Interviewer: What is the target?

Designer: A bacterial protein annotated as containing a C2H2-type domain, possibly just one domain of it. The binder is a nanobody.

Interviewer: Here are the sequences, each numbered sequentially rather than by an antibody scheme.

Target: MYKCPVCGYKGLEAPPYESGSPSFEICPSCGTEFGYDDAETDHATLRHVWIEAGAKWWSSSTCPPPGWNPYEQLREAKLPSN

Starting nanobody: QVQLQESGGGLVQAGGSLRLSCAASGSISSVNLYGWYRQAPGKEREQVAGINKADLTKYADSVKGRFTISRDNDTVYLQMNSLKPEDTAVYYCAASERRSPLSGEREYYWGQGTQVTVSS

The predicted pose of the binder on its target:
């Protein structure tokens, strides 16, 4: 399990990047597709946009982990919440 | 609907080369990722290479330096050099749309596959 560099979600199946190659995985928490959304936009900007939109769980077909709180997720990952 | 048509498979001696092609048609405007997968008898299908519409690429470690994925509009290629008997498999072209929040998981369209056989 790997951590999303945008939102701190810890359940990614592959590292977002490995030897410079994207995973093409989509984070279910923030909806970032590695190799697409972050090709021309840095992760801090993507995080800011997600937070301003309400830091909502992105996926409609999967459930957040029990007790999921996006601000606790950011804090545990040592990522800014502002 | 996305339709994928592979071509270029065949029989080749070890050390040889093949070039696979995949023509995509149909409702392809929303496709943002193409890939090649392969499945040998008795094994699970595995990713060989991927390319997105920004032309970023990914390769399985077993093919790095030998295989090259490329794209020309809606045609995707796999150049396979220095082929080994271990590369023998059915090769499938795959395409995926940008996943919406409603889908939850990335879903793929698949071609019918093309056989690649590498003899020693």
């Amino acid at each position: 399990m790997y951590k999303c560099p945008v939102c701190g979600y810890k359940g990614l199946e592959a590292p977002p990047y490995e030897s410079g190659s994207p995973s093409f995985e989509i984070c279910p928490s923030c909806g970032t597709e590695f190799g697409y959304d972050d090709a021309e936009t840095d992760h801090a900007t993507l995080r800011h946009v997600w937070i301003e939109a309400g830091a909502k769980w992105w996926s409609s077909s999967t459930c957040p982990p029990p007790g999921w709180n996006p601000y606790e997720q950011l804090r545990e990952a040592k990522l800014p919440s502002n | 609907q996305v339709q994928l048509q592979e071509s270029g498979g065949g029989l080749v001696q070890a050390g040889g080369s093949l070039r696979l092609s995949c023509a995509a048609s149909g409702s392809i405007s929303s496709v943002n990722l193409y890939g090649w997968y392969r499945q040998a008898p008795g094994k699970e299908r595995e990713q060989v290479a991927g390319i997105n519409k920004a032309d970023l690429t990914k390769y399985a470690d077993s093919v790095k330096g030998r295989f090259t994925i490329s794209r020309d509009n809606d045609t995707v290629y796999l150049q396979m050099n220095s082929l080994k008997p271990e590369d023998t498999a059915v090769y499938y072209c795959a395409a995926s749309e940008r996943r919406s929040p409603l889908s939850g998981e990335r879903e793929y369209y698949w071609g019918q596959g093309t056989q690649v056989t590498v003899s020693s």

Where is the site?

Designer: It includes the target's strand residues F24, I26, G31 and E33, and loops around S21 to S23, G35 to A39 and W58 to T62. All structures and binding effects here are computed, so however plausible, they remain unmeasured.

Interviewer: The starting nanobody is the running best. What does R106Y do in its CDR3?

Designer: R106 forms a salt bridge with the target's E33. With tyrosine, predicted binding is weaker, and no reliable pose emerges. Losing the charge pairing is a likely cause.

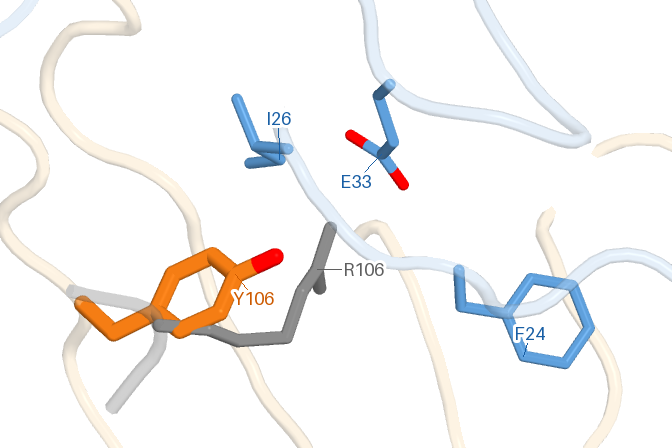
R106Y overlaid on the earlier pose near F24, I26 and E33, with the old side chain gray, the new one orange and target residues blue. Each close-up shows one of several predicted models, with close polar atoms joined by dashes; the text counts only contacts that most of the models share.

Interviewer: And K58Y, in CDR2?

Designer: The binder's K58 rests against the target's F24. This mutant is expected to be a weaker binder. Its placement is uncertain, but a rigid ring may fit poorly where a flexible chain lay.

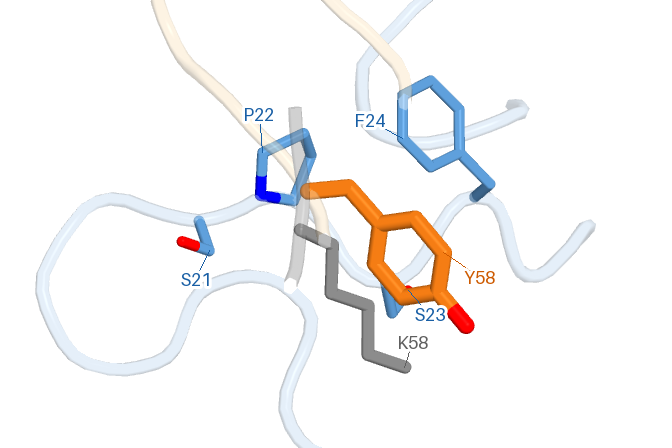
K58Y beside the target's S21, P22, S23 and F24.

Interviewer: What about N32K/G104S?

Designer: N32, in CDR1, hydrogen-bonds to the target's E33, while G104, in CDR3, only grazes its S61. The pair is expected to reduce affinity. The model settles on no clear pose, and neither edit can be blamed alone.

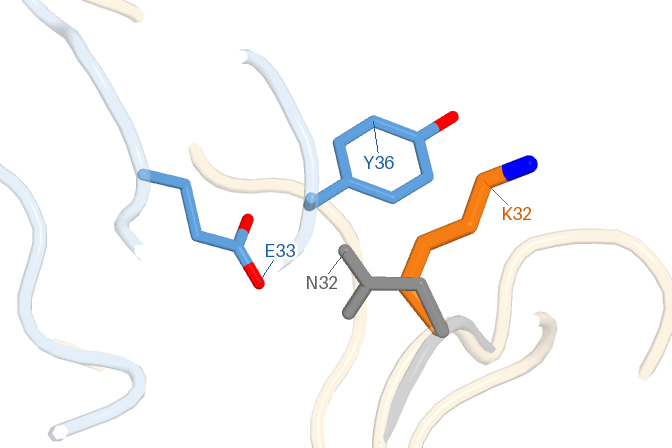
N32K overlaid on the earlier pose near the target's E33 and Y36.

Interviewer: How does G50Y fare?

Designer: G50, in CDR2, makes marginal contact with the target's F24. The edit is computed to be unfavorable, with no dependable pose. There may be too little room for a ring here.

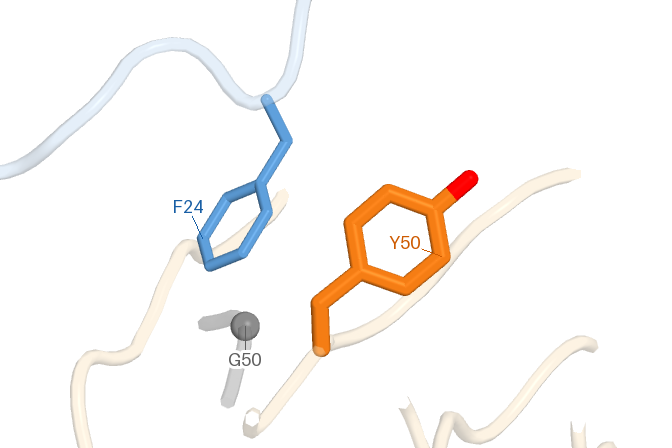
G50Y beside the target's F24.

Interviewer: What happens with R98F/G104Q?

Designer: R98, in CDR3, forms salt bridges with the target's E33 and D37, hydrogen-bonds to the G31 backbone and leans on Y36. G104 brushes S61. Predicted binding is weaker and the pose is unresolved. Phenylalanine cannot make those polar contacts, though the glutamine could also matter.

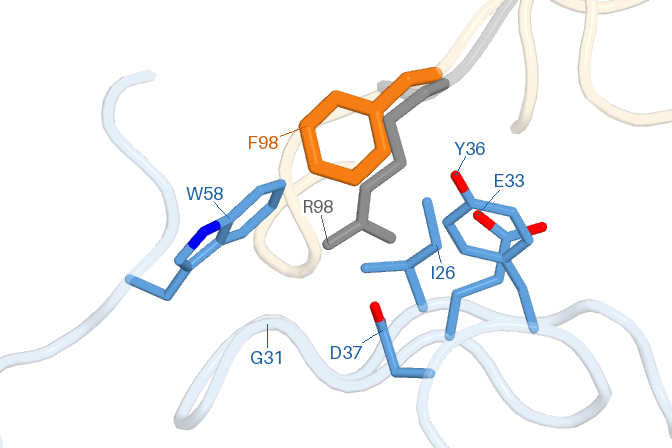
R98F overlaid on the earlier pose near the target's G31, E33, Y36 and D37.

Interviewer: And R99S/E105R, both in CDR3?

Designer: R99 lies against the target's I26, and E105 hardly reaches S61. Predicted binding is essentially unchanged, so the running best stays. S99 just skims I26 and W58, and R105 finds no steady partner. Neither original side chain seems essential in this design.

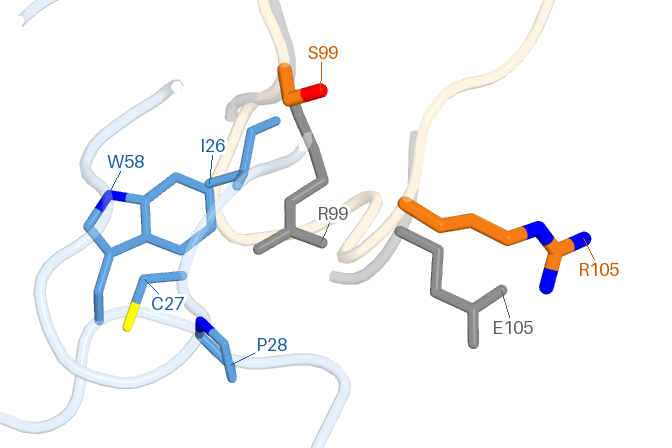
R99S/E105R near the target's I26, C27, P28 and W58.

Interviewer: R106K keeps the positive charge. What follows?

Designer: It replaces the arginine paired with the target's E33, and the modelled interface deteriorates, leaving no trustworthy pose. Since tyrosine also fares worse, the position may need arginine's reach and forked hydrogen-bonding group as well as its charge.

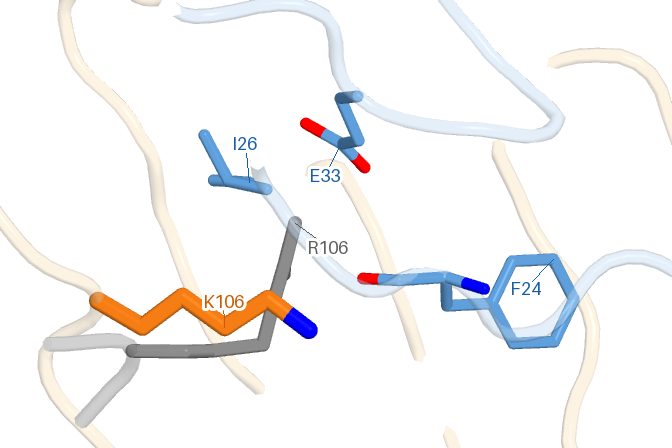
R106K overlaid on the earlier pose near the target's F24, I26 and E33.

Interviewer: What about N32D/R98G?

Designer: Both original residues contact the target's E33, and R98 also reaches G31, Y36 and D37. The mutant is expected to be a weaker binder, and cannot be placed with confidence. Adding a negative charge and removing a positive one beside an acidic patch could both contribute.

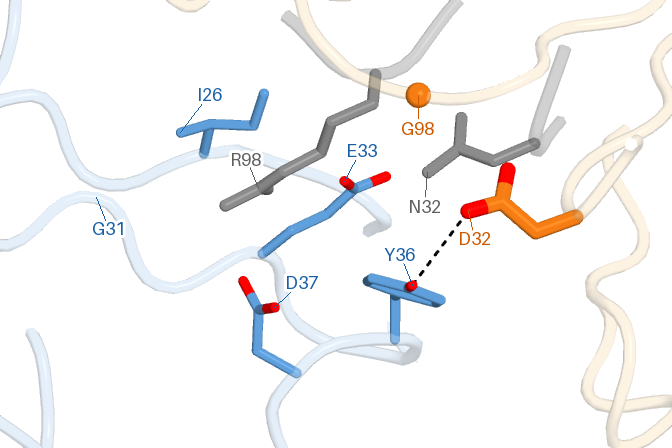
N32D/R98G near the target's G31, E33, Y36 and D37.

Interviewer: And L102M/G104R, in CDR3?

Designer: L102 and G104 only graze the target's S60 and S61, respectively. Predicted binding is stronger, and this becomes the running best. M102 packs against W58 and hydrogen-bonds to S60 through its backbone, taking over from the binder's P101. R104 forms a salt bridge with E25, bonds to the I26 backbone and rests on I26 and P28. Elsewhere, N32 gains contact with Y36, and R98 with I26 and W58. The loop seems to resettle over more surface, though the two edits' shares are unknown.

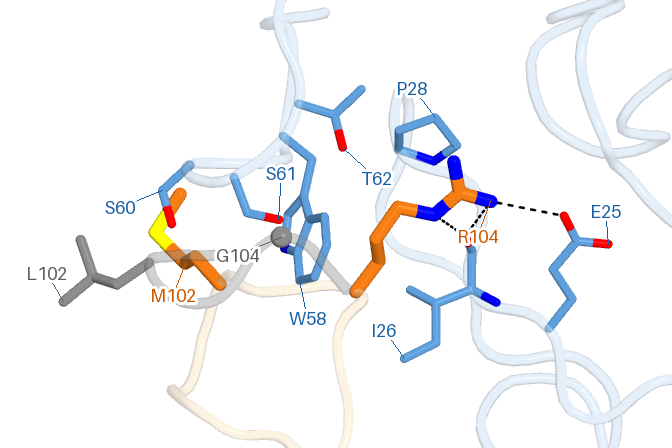
L102M/G104R near the target's E25, I26, P28, W58 and S60.

Interviewer: On that background, what does A54L/S103G do?

Designer: A54, in CDR2, lightly touches the target's G35, Y36 and A39. S103, in CDR3, skims I26, W58, S60 and S61. The modelled interface improves, so both edits are carried forward. L54 packs against Y36, while G103 makes only light contact with W58, S59 and S60. The binder's T57 bonds to S21 and its R106 to the F24 backbone, although R98 loses its packing with I26 and W58, and M102 with W58. Leucine may cover the aromatic ring better and glycine may let the loop adjust, but neither is tested alone.

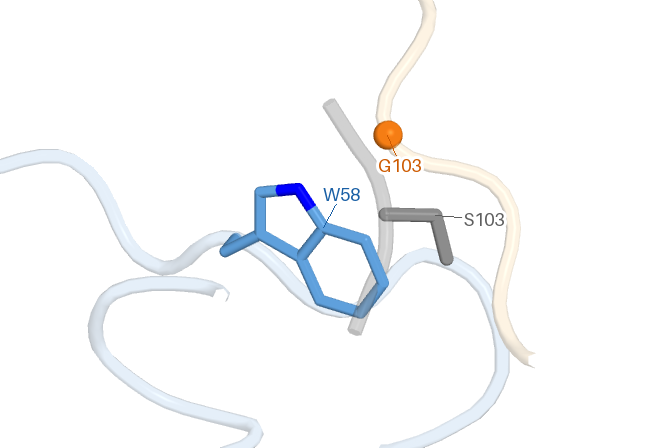
S103G near the target's W58, with the old binder overlaid on the new pose.

Interviewer: How about N52G, in CDR2?

Designer: N52 sits against the target's F24 and hydrogen-bonds to the G35 backbone. Predicted binding is much weaker. Glycine loses the bond and scarcely reaches F24, and the binder's L54 shifts from Y36 to E40. Asparagine appears to hold this loop in position.

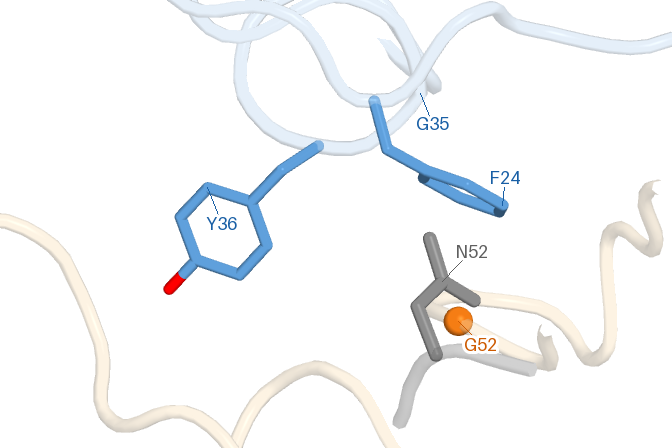
N52G beside the target's F24, G35 and Y36.

Interviewer: What does R98F/E105K give?

Designer: In the running best, R98 packs against the target's Y36 and forms a salt bridge with D37. E105 rests on S59 and hydrogen-bonds to S59 and S61. The pair is computed to be strongly unfavorable. F98 keeps Y36 but loses D37, and K105 makes only a backbone bond to S61. Either loss of polar contacts could be responsible.

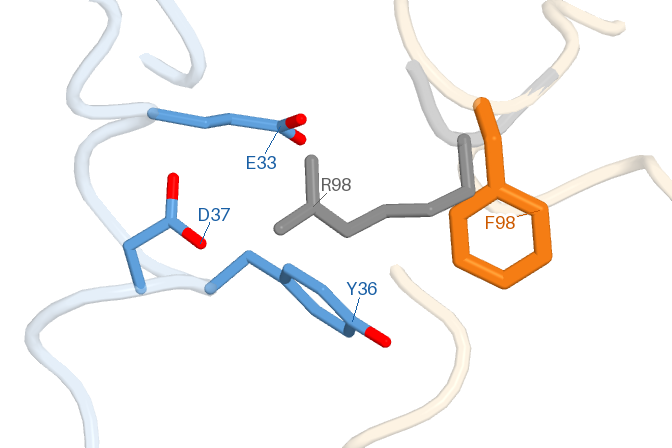
R98F beside the target's E33, Y36 and D37.

Interviewer: And I51L, in CDR2?

Designer: I51 has only slight contact with the target's F24. The swap is expected to reduce affinity. Leucine touches F24 just as lightly, while the binder's L56 gains F24 and its T57 loses the bond to S21. The effect is probably indirect, through loop shape.

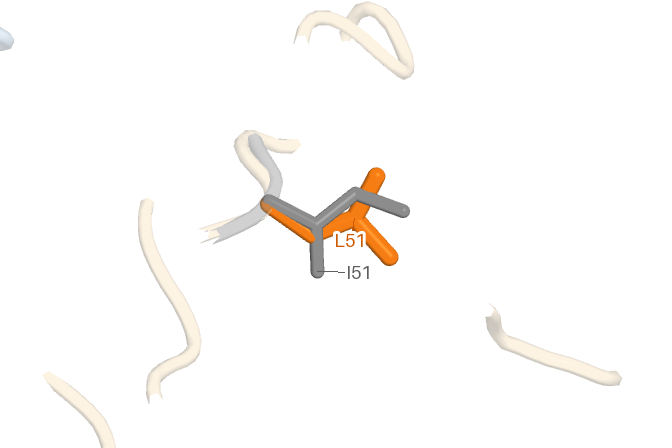
Close-up of I51L, with no target residue near enough to be drawn.

Interviewer: What happens with R98Y?

Designer: It replaces the arginine lying against the target's Y36 and paired with D37. This mutant is expected to be a stronger binder and becomes the running best. Y98 packs against both residues and hydrogen-bonds to D37, so a positive charge is not required here. Its hydroxyl plausibly supplies what phenylalanine and glycine lack, although those were only tried alongside other edits.

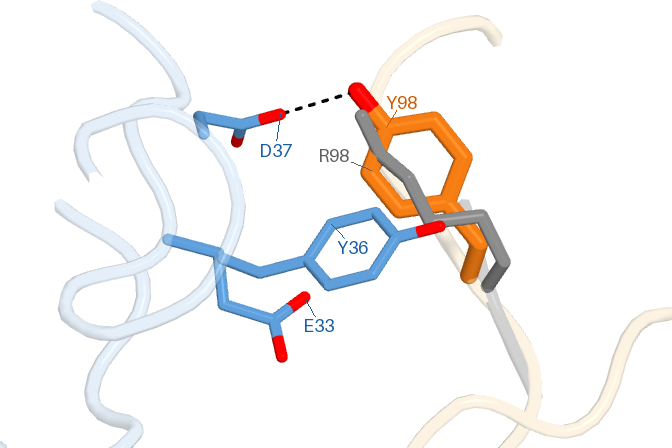
R98Y beside the target's E33, Y36 and D37.

Interviewer: What about L56I, in CDR2?

Designer: L56 nestles against the target's P22 and G35. With isoleucine, the modelled interface deteriorates. I56 keeps P22 but trades G35 for F24, and the binder's T57 and K58 lose their contacts with S21 and S23. Branching closer to the backbone may nudge this stretch out of line.

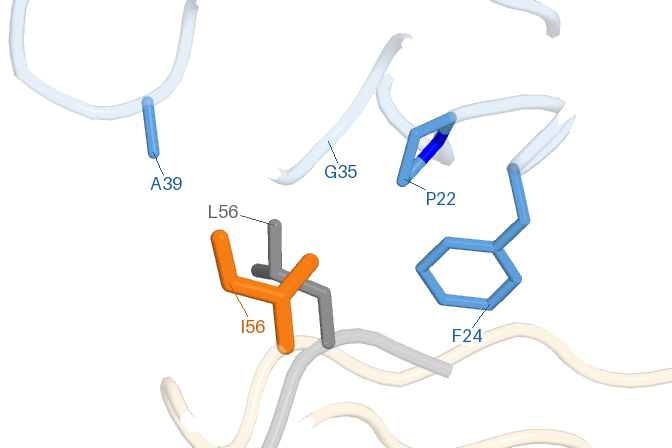
L56I near the target's P22, F24, G35 and A39.

Interviewer: And L54N/S100R?

Designer: L54 covers the target's Y36, and the backbone of S100, in CDR3, hydrogen-bonds to its W58. The pair is expected to reduce affinity sharply. N54 leaves Y36 and only brushes G35 and A39. R100 gives up W58 but packs against G31 and D37, bonds to the G31 backbone and forms salt bridges with E33 and D37. Those new charge pairs apparently do not offset what is lost, though the edits cannot be separated.

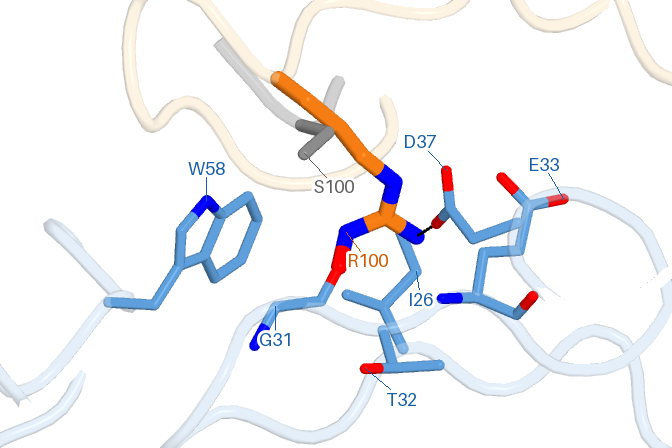
S100R near the target's G31, E33, D37 and W58.

Interviewer: How does L33I/R104N fare?

Designer: L33, in CDR1, packs against the target's F24, while R104 by now only grazes W58 and S60. Predicted binding is far weaker, and no credible pose remains. Disturbed packing at F24 is one possibility, but the arginine may matter more than its contacts suggest.

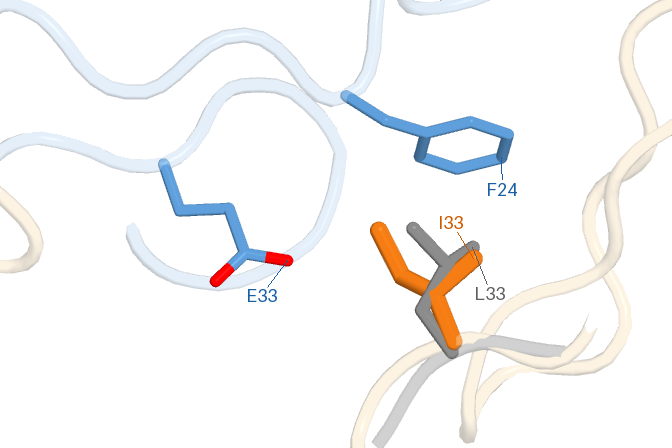
L33I overlaid on the earlier pose near the target's F24 and E33.

Interviewer: Which design is best overall?

Designer: The one carrying A54L/R98Y/L102M/S103G/G104R. It is expected to be a much stronger binder than the starting nanobody, and its interface is modelled with confidence.

Final sequence: QVQLQESGGGLVQAGGSLRLSCAASGSISSVNLYGWYRQAPGKEREQVAGINKLDLTKYADSVKGRFTISRDNDTVYLQMNSLKPEDTAVYYCAASEYRSPMGREREYYWGQGTQVTVSS

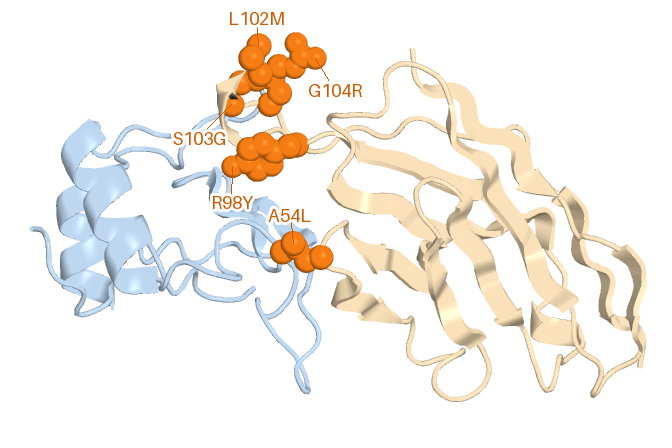
The final complex, with the target pale blue, the binder pale orange and the side chains that differ from the start as orange spheres.

Interviewer: So what does this target want from a binder?

Designer: The predictions favor close packing around its F24 and Y36, with well-placed polar partners nearby. The binder's L33, N52 and K58 surround F24, and N52 also bonds to the G35 backbone. Leucine at binder position 56 fits against P22 and G35, and leucine at 54 covers Y36. Tyrosine at 98 suits Y36 and D37 together, while R106 and N32 engage E33.

In CDR3, the predictions favor M102, G103 and R104 as a set, with the backbones of S100 and G103 bonding to the target's W58 and S60. They disfavor tyrosine at binder positions 50 and 58, removing the side chain at 52, and replacing R106 even with lysine. Swaps between leucine and isoleucine at 51 and 56 are also computed to be unfavorable, and extra salt bridges are no guarantee of stronger predicted binding.